# Designing a minibinder for a Chloroflexota NUDIX hydrolase

The target is a NUDIX hydrolase from Chloroflexota, possibly a single domain of it.

Target sequence: MQIQNRKSKIVNRKSNCPYAVRAVLVDGKHILFIHHNCHDPGLFDKWTFPGGRLDPDEIDPLTALHREMREELSVEIEVLSELGVFYSRSGLDYTIFVARPLGPLGPLKSDEIREVAWLTPAEVYEWHLREKLQFGFEMNVVLAYLKQMKQ

Starting minibinder: MKSTADRVKERVAELFSDPEWQERADEILDLAEDMGVDVSAFLLMETQEEYDKLLIKALKEIEEKMDD

Predicted starting complex, target first:
């Protein structure tokens, strides 16, 4: 079908199978952020939403989302809505959902997650200005969430 | 026909030139105005720092109204 090297385009991904999924996990006005135990120097000390890449045989982004919440946060979730697709600076596609926890967070996956923080939208914007956020699009995601809630 | 938020956006476009940042700020202003947050103080700001502080304040007011 396609004769392209791996560097040139994201067209190698299925249109309904994103690179990764992440959750805007909400509790009242607070949104959960995680601090990755990332070995990549560019991502050290950065915060973002919980979630991760789809497993090689996963074809349903919701299956991946539930799995990631169980693995990272030991929590079951209720998915409330989909915010859509957001792109990393390198063009990787992330499908982001709004969800709520169905109980307290359990043990964190300590080899991957250092800690969590519950942030209000104003705090997310403050952290964006201080360059503490991993992707840079996190405030755009929060704004999309707030627009959905206003409706 | 111009809302206060629209007048703020025009002033911001004259003062600053970062379109990606401005798009985000414009969304905050629109949301704030739609929810009844007073954005008129933005007409008096002169610096990026003042603008960022006002945006943070607007977000806090949006959050308070969503709790109601």
């Amino acid at each position: 079908m396609q004769i392209q090297n791996r560097k040139s385009k994201i067209v190698n991904r299925k249109s309904n199978c994103p690179y990764a999924v992440r959750a805007v996990l909400v509790d009242g006005k607070h949104i959960l952020f995680i601090h990755h135990n990332c070995h990549d120097p560019g991502l050290f000390d950065k915060w973002t939403f919980p979630g991760g890449r789809l497993d090689p045989d996963e074809i349903d982004p919701l299956t991946a989302l539930h799995r990631e919440m169980r693995e990272e946060l030991s929590v079951e979730i209720e998915v409330l809505s989909e915010l859509g697709v957001f792109y990393s600076r390198s063009g990787l596609d992330y499908t982001i959902f709004v969800a709520r926890p169905l109980g307290p967070l359990g043990p964190l996956k300590s080899d991957e997650i250092r800690e969590v923080a519950w942030l209000t939208p104003a705090e997310v914007y403050e952290w964006h200005l201080r360059e503490k956020l991993q992707f840079g699009f996190e405030m755009n995601v929060v704004l999309a969430y707030l627009k959905q809630m206003k409706q | 026909m111009k809302s206060t938020a629209d007048r703020v956006k025009e002033r911001v476009a004259e003062l600053f030139s970062d379109p990606e940042w401005q798009e985000r700020a414009d969304e905050i202003l629109d949301l704030a105005e739609d929810m009844g947050v007073d954005v008129s103080a933005f007409l008096l700001m002169e610096t990026q720092e003042e603008y960022d502080k006002l945006l943070i304040k607007a977000l806090k007011e949006i959050e308070e109204k969503m709790d109601d």

Every structure and binding effect here is predicted by computer rather than measured.

## Binder helices 2 and 4

The binder's Leu55, in helix 4, rests against the target's Tyr125. How does p.Leu55Met compare with the baseline, the best design so far?

Result: It is predicted to underperform, so the baseline stays. Met55 still touches Tyr125, and the binder's Asp52 now packs there too. Flexible methionine may fit the ring less snugly than branched leucine.

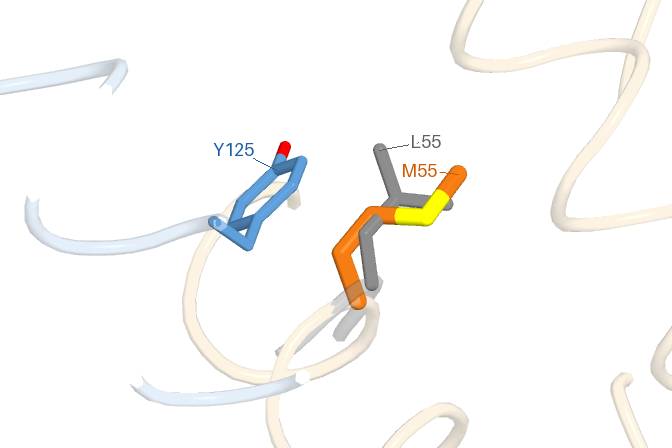
Close-up of p.Leu55Met beside Tyr125, with the old side chain gray, the new one orange and the target's residues blue. Throughout, dashed lines are the polar contacts of just the one model drawn; the text counts only contacts that most of the models share.

In helix 2, the binder's Arg24 hydrogen-bonds to the target's His128 and Asn140 and packs against both, as well as Met139. Is p.Arg24His a good or a bad idea?

Result: A good one, as predicted affinity rises, and this variant becomes the baseline. His24 keeps those contacts and adds the target's Leu143. A compact ring probably suits this partly polar, partly greasy patch better than a long, charged chain.

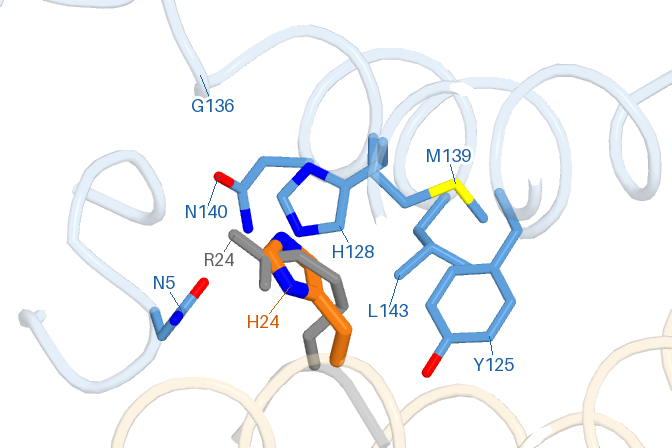
The p.Arg24His site, with target residues including His128, Met139, Asn140 and Leu143.

The binder's Glu27 lies against the target's Leu143 and Lys147, forming a salt bridge with the lysine. With p.Glu27Tyr, is binding predicted to drop?

Result: Yes, steeply. Tyr27 touches both residues but cannot form the salt bridge. The binder's His24 also loses its hydrogen bond to His128, and its Ile28 leaves Tyr125, suggesting that the bulky ring disturbs its neighbors.

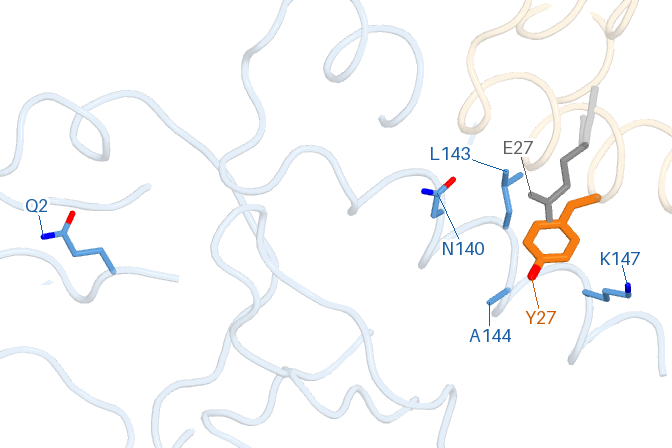
The p.Glu27Tyr site near the target's Asn140, Leu143 and Lys147.

The binder's Ile28 contacts the target's Tyr125 and Leu143. Is p.Ile28Ser beneficial, detrimental or neutral?

Result: Strongly detrimental in the prediction. Ser28 reaches only Leu143. Despite new contacts with Tyr125 elsewhere, the binder's His24 loses its hydrogen bonds to His128 and Asn140. Small, polar serine probably leaves a hydrophobic space underfilled.

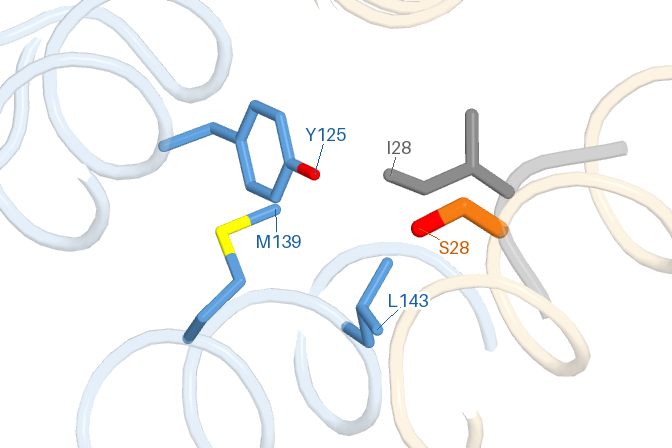
The p.Ile28Ser site with the target's Tyr125, Met139 and Leu143.

## The binder's N-terminus and the interface margins

Met1 sits in the binder's opening loop and has no lasting contact with the target. What does p.Met1Gly do to the strength of the complex?

Result: It is predicted to strengthen it greatly, and joins His24 in the baseline. Gly1 makes no steady contact either. Elsewhere, the binder's Trp21 gains a hydrogen bond to Tyr125 and its Leu31 meets Lys147, while its Ile28 leaves Leu143. These shifts do not readily explain so large an effect.

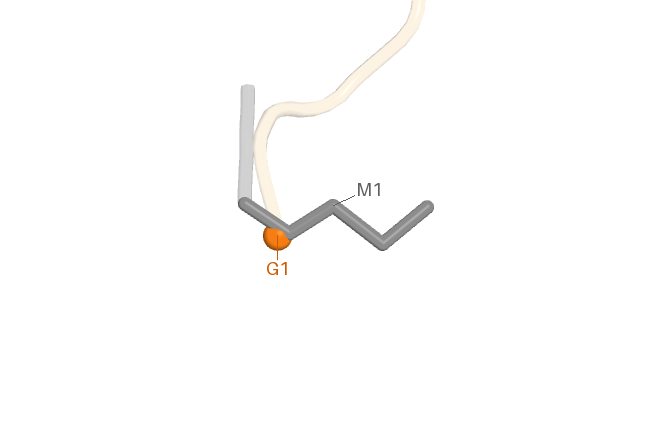
The p.Met1Gly site, with no target residue close enough to draw.

The binder's Glu61, in helix 4, has no regular partner on the target. Does p.Glu61Gly bring a gain, a loss or no real change?

Result: A predicted loss. Gly61 also stays clear of the target, while the binder's Met66 trades the target's Lys150 for Tyr145. Glycine favors helices poorly, so it may loosen one that carries several interface residues.

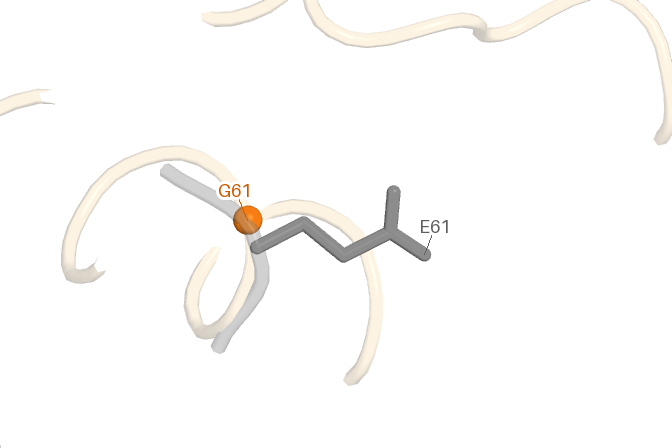
The p.Glu61Gly site, with no target residue within drawing range.

The binder's Asp34, in helix 2, packs against the target's Lys150 and forms a salt bridge with it. How does p.Asp34Ser measure up to the baseline?

Result: It is predicted to match it and is not carried forward. Ser34 still touches Lys150, without the charge pairing. The bridge may be worth little, as is common near water, or new contacts from the binder's Ile28 and Asp52 may compensate.

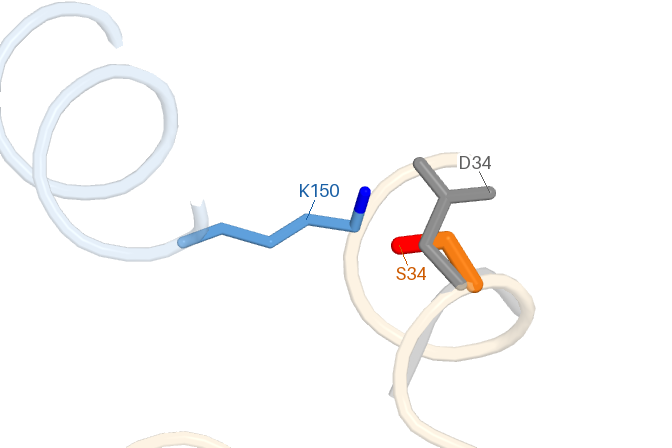
The p.Asp34Ser site beside the target's Lys150.

Also in helix 2, the binder's Glu23 makes no consistent target contact. Is p.Glu23Gln a good or a bad idea?

Result: Neither, really. Predicted binding holds steady, and Glu23 stays. Gln23 hydrogen-bonds to the target's Asn140, but that bond may merely replace one with water.

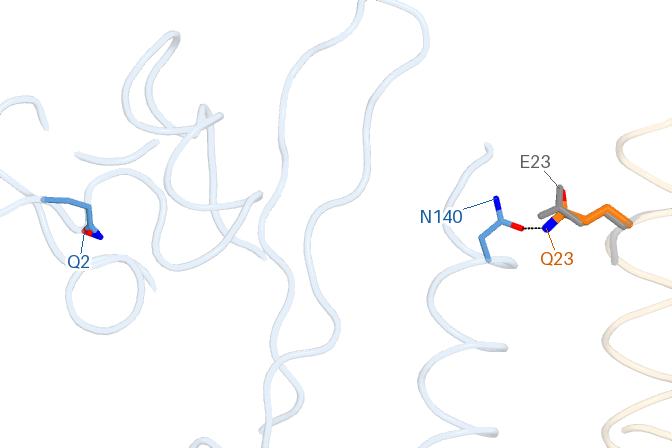
The p.Glu23Gln site with the target's Gln2 and Asn140.

Suppose p.Glu23Asp shortens that same unengaged binder side chain. Is binding predicted to fall?

Result: Yes, it falls in the model. Asp23 finds no steady partner, so the contacts offer no explanation. Aspartate favors helices less than glutamate or glutamine, which could account for both outcomes here.

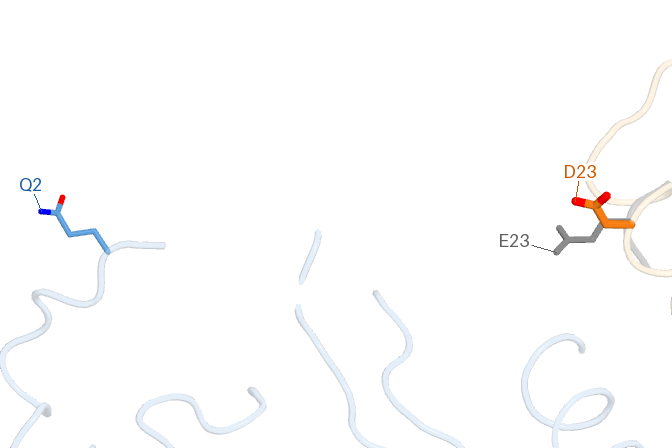
The p.Glu23Asp site near the target's Gln2.

## The faces opposite the target's Tyr125 and Leu143

The binder's Leu55 still rests on the target's Tyr125. In a baseline now carrying Gly1 and His24, is p.Leu55Met beneficial, detrimental or neutral?

Result: Detrimental, by a large predicted margin. Met55 keeps the contact and the binder's Ile28 regains Leu143, but its Trp21 loses the hydrogen bond to Tyr125 and its Leu31 leaves Lys147. In both backgrounds, leucine's shape seems to matter beyond simple greasiness.

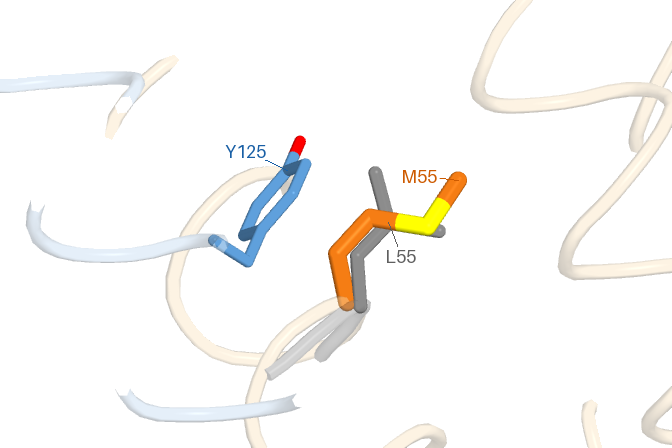
Close-up of p.Leu55Met against the target's Tyr125.

Next door, the binder's Ile56 packs against the target's Tyr125 and Glu126. What does p.Ile56Arg do to the complex?

Result: It is predicted to weaken it severely. The model cannot place this variant reliably, so its contacts are unknown. Arginine might seem a partner for Glu126, but losing compact hydrophobic packing on Tyr125 plausibly costs more.

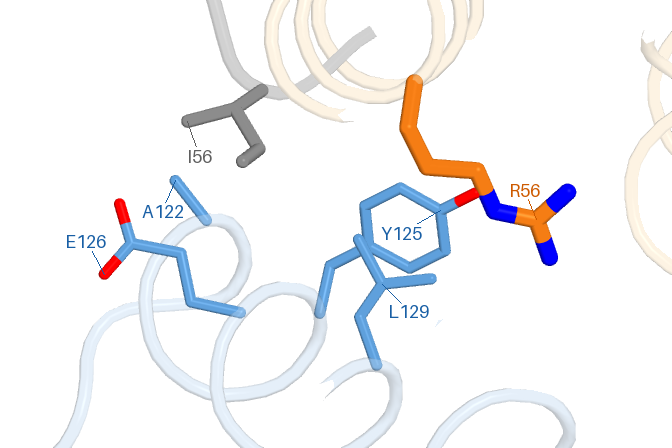
The p.Ile56Arg variant overlaid on the baseline's pose, with the target's Ala122, Tyr125, Glu126 and Leu129.

The binder's Glu27 contacts the target's Leu143 and pairs with its Lys147. Say p.Glu27Lys reverses the charge: gain, loss or no real change?

Result: No real change is predicted, and Glu27 remains. Lys27 gives up Lys147, keeps Leu143 and hydrogen-bonds to the target's Asn140. The salt bridge thus looks replaceable, perhaps because a long, flexible chain can find another partner where tyrosine does not.

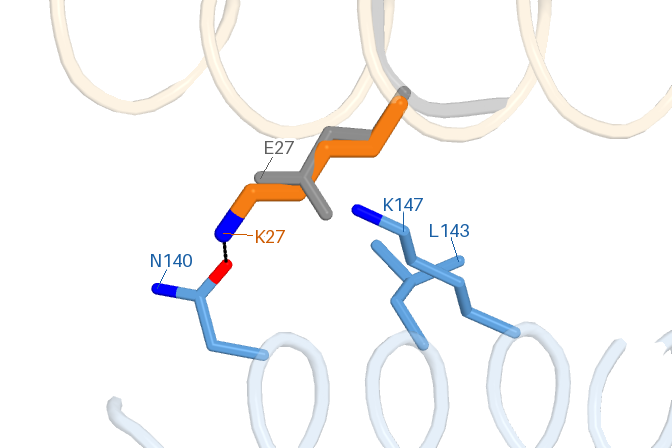
The p.Glu27Lys site with the target's Asn140, Leu143 and Lys147.

The binder's Leu59 nestles among the target's Ala122, Tyr125 and Met139. How does p.Leu59Phe compare with the baseline?

Result: It is predicted to fare far worse, and no trustworthy bound arrangement emerges. Phenylalanine is hydrophobic too, but its rigid ring is probably too large for this space.

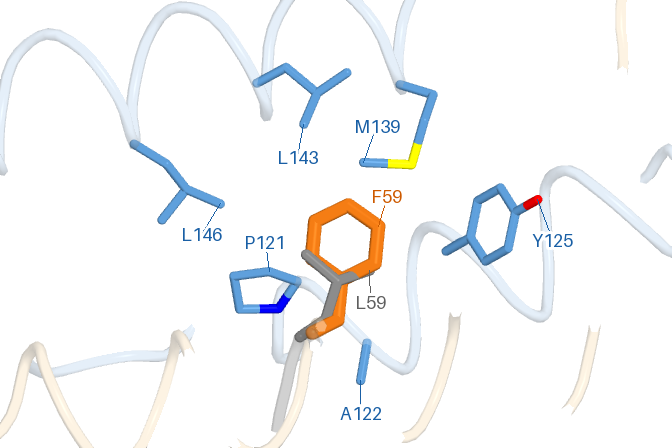
The p.Leu59Phe site among target residues including Ala122, Tyr125 and Met139.

The binder's Asp52, in helix 4, leans on the target's Leu129. Is p.Asp52Leu a good or a bad idea?

Result: A bad one, with lower predicted affinity. Leu52 only grazes Tyr125 and Leu129, and the binder's Trp21 loses its hydrogen bond to Tyr125. The added hydrophobic surface apparently finds too little to pack against.

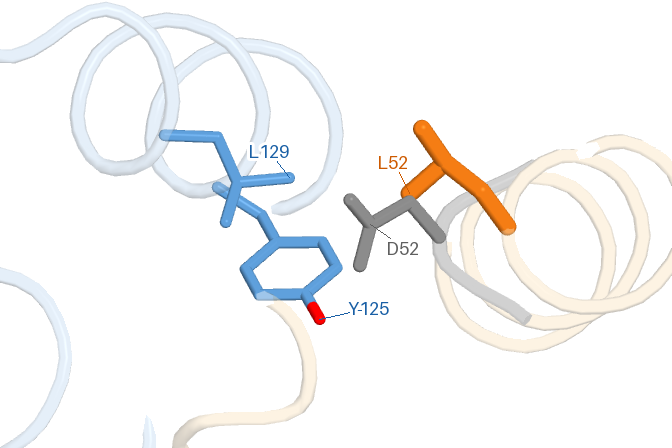
The p.Asp52Leu site with the target's Tyr125 and Leu129.

The binder's Glu63 touches the target's Pro121 and hydrogen-bonds to the backbone of its Ala122. Would p.Glu63Asp lower predicted binding?

Result: Yes, a drop is predicted. Asp63 keeps Pro121 and picks up packing and a backbone hydrogen bond with the target's Lys29, but loses the bond to Ala122. One carbon shorter, it probably cannot reach that backbone.

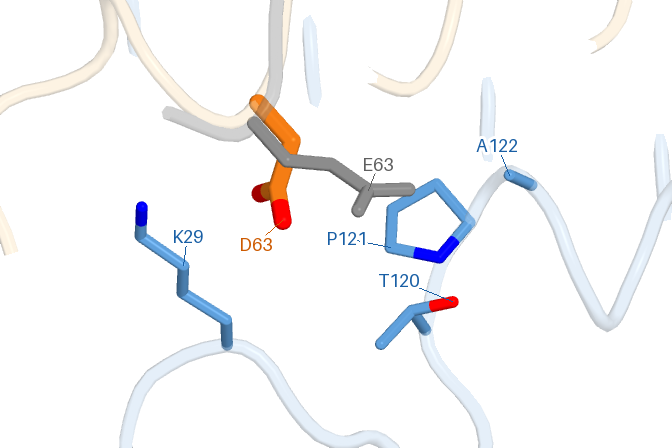
The p.Glu63Asp site with the target's Lys29, Thr120, Pro121 and Ala122.

Return to the binder's Glu27, set against the target's Leu143 and Lys147. Is p.Glu27Asn beneficial, detrimental or neutral?

Result: Detrimental, the model predicts. Asn27 touches only Leu143, and the binder's His24 loses contact with that leucine. Asparagine may be too short to secure a polar partner as glutamate and lysine do.

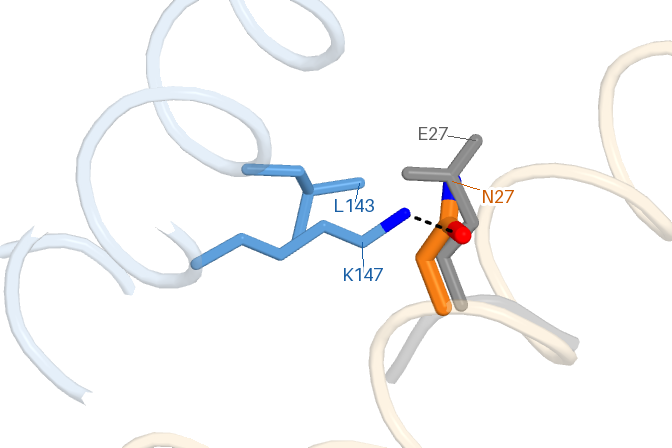
The p.Glu27Asn site with the target's Leu143 and Lys147.

## What this target wants

The best design carries p.Met1Gly and p.Arg24His. It is predicted to bind far better than the starting design, with a confidently modelled interface.

Final sequence: GKSTADRVKERVAELFSDPEWQEHADEILDLAEDMGVDVSAFLLMETQEEYDKLLIKALKEIEEKMDD

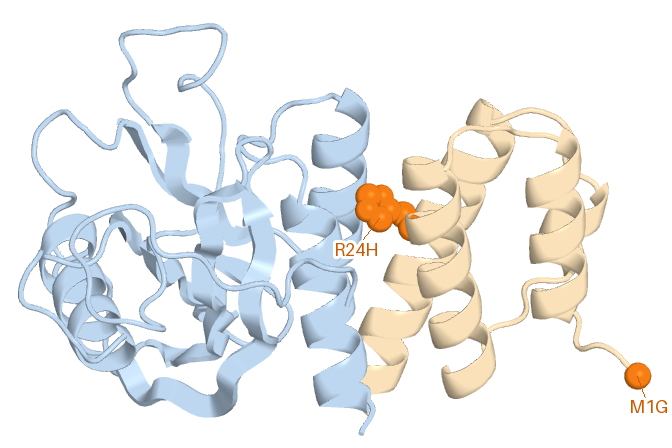
The whole final complex, with the target pale blue, the binder pale orange and the side chains that differ from the start as orange spheres.

The predictions favor closely fitted, branched hydrophobic side chains around the target's Tyr125, supplied by the binder's Ile28, Leu55, Ile56 and Leu59. They prefer histidine to arginine at binder position 24, against the target's His128, Met139, Asn140 and Leu143. Position 27 suits a long, flexible side chain of either charge, position 63 a glutamate that reaches the target's Ala122 backbone, and position 52 aspartate over leucine.

The binder's Trp21 also hydrogen-bonds to Tyr125, and its Leu31, Met35 and Met66 gather around the target's Lys150, though none of these is varied here. The salt bridge from binder position 34 appears dispensable, and glycine is favored at position 1 for unclear reasons.

The predictions argue against aromatic bulk at binder positions 27 and 59, serine at 28, methionine at 55, arginine at 56, shortened side chains at 23, 27 and 63, and glycine within helix 4 at 61.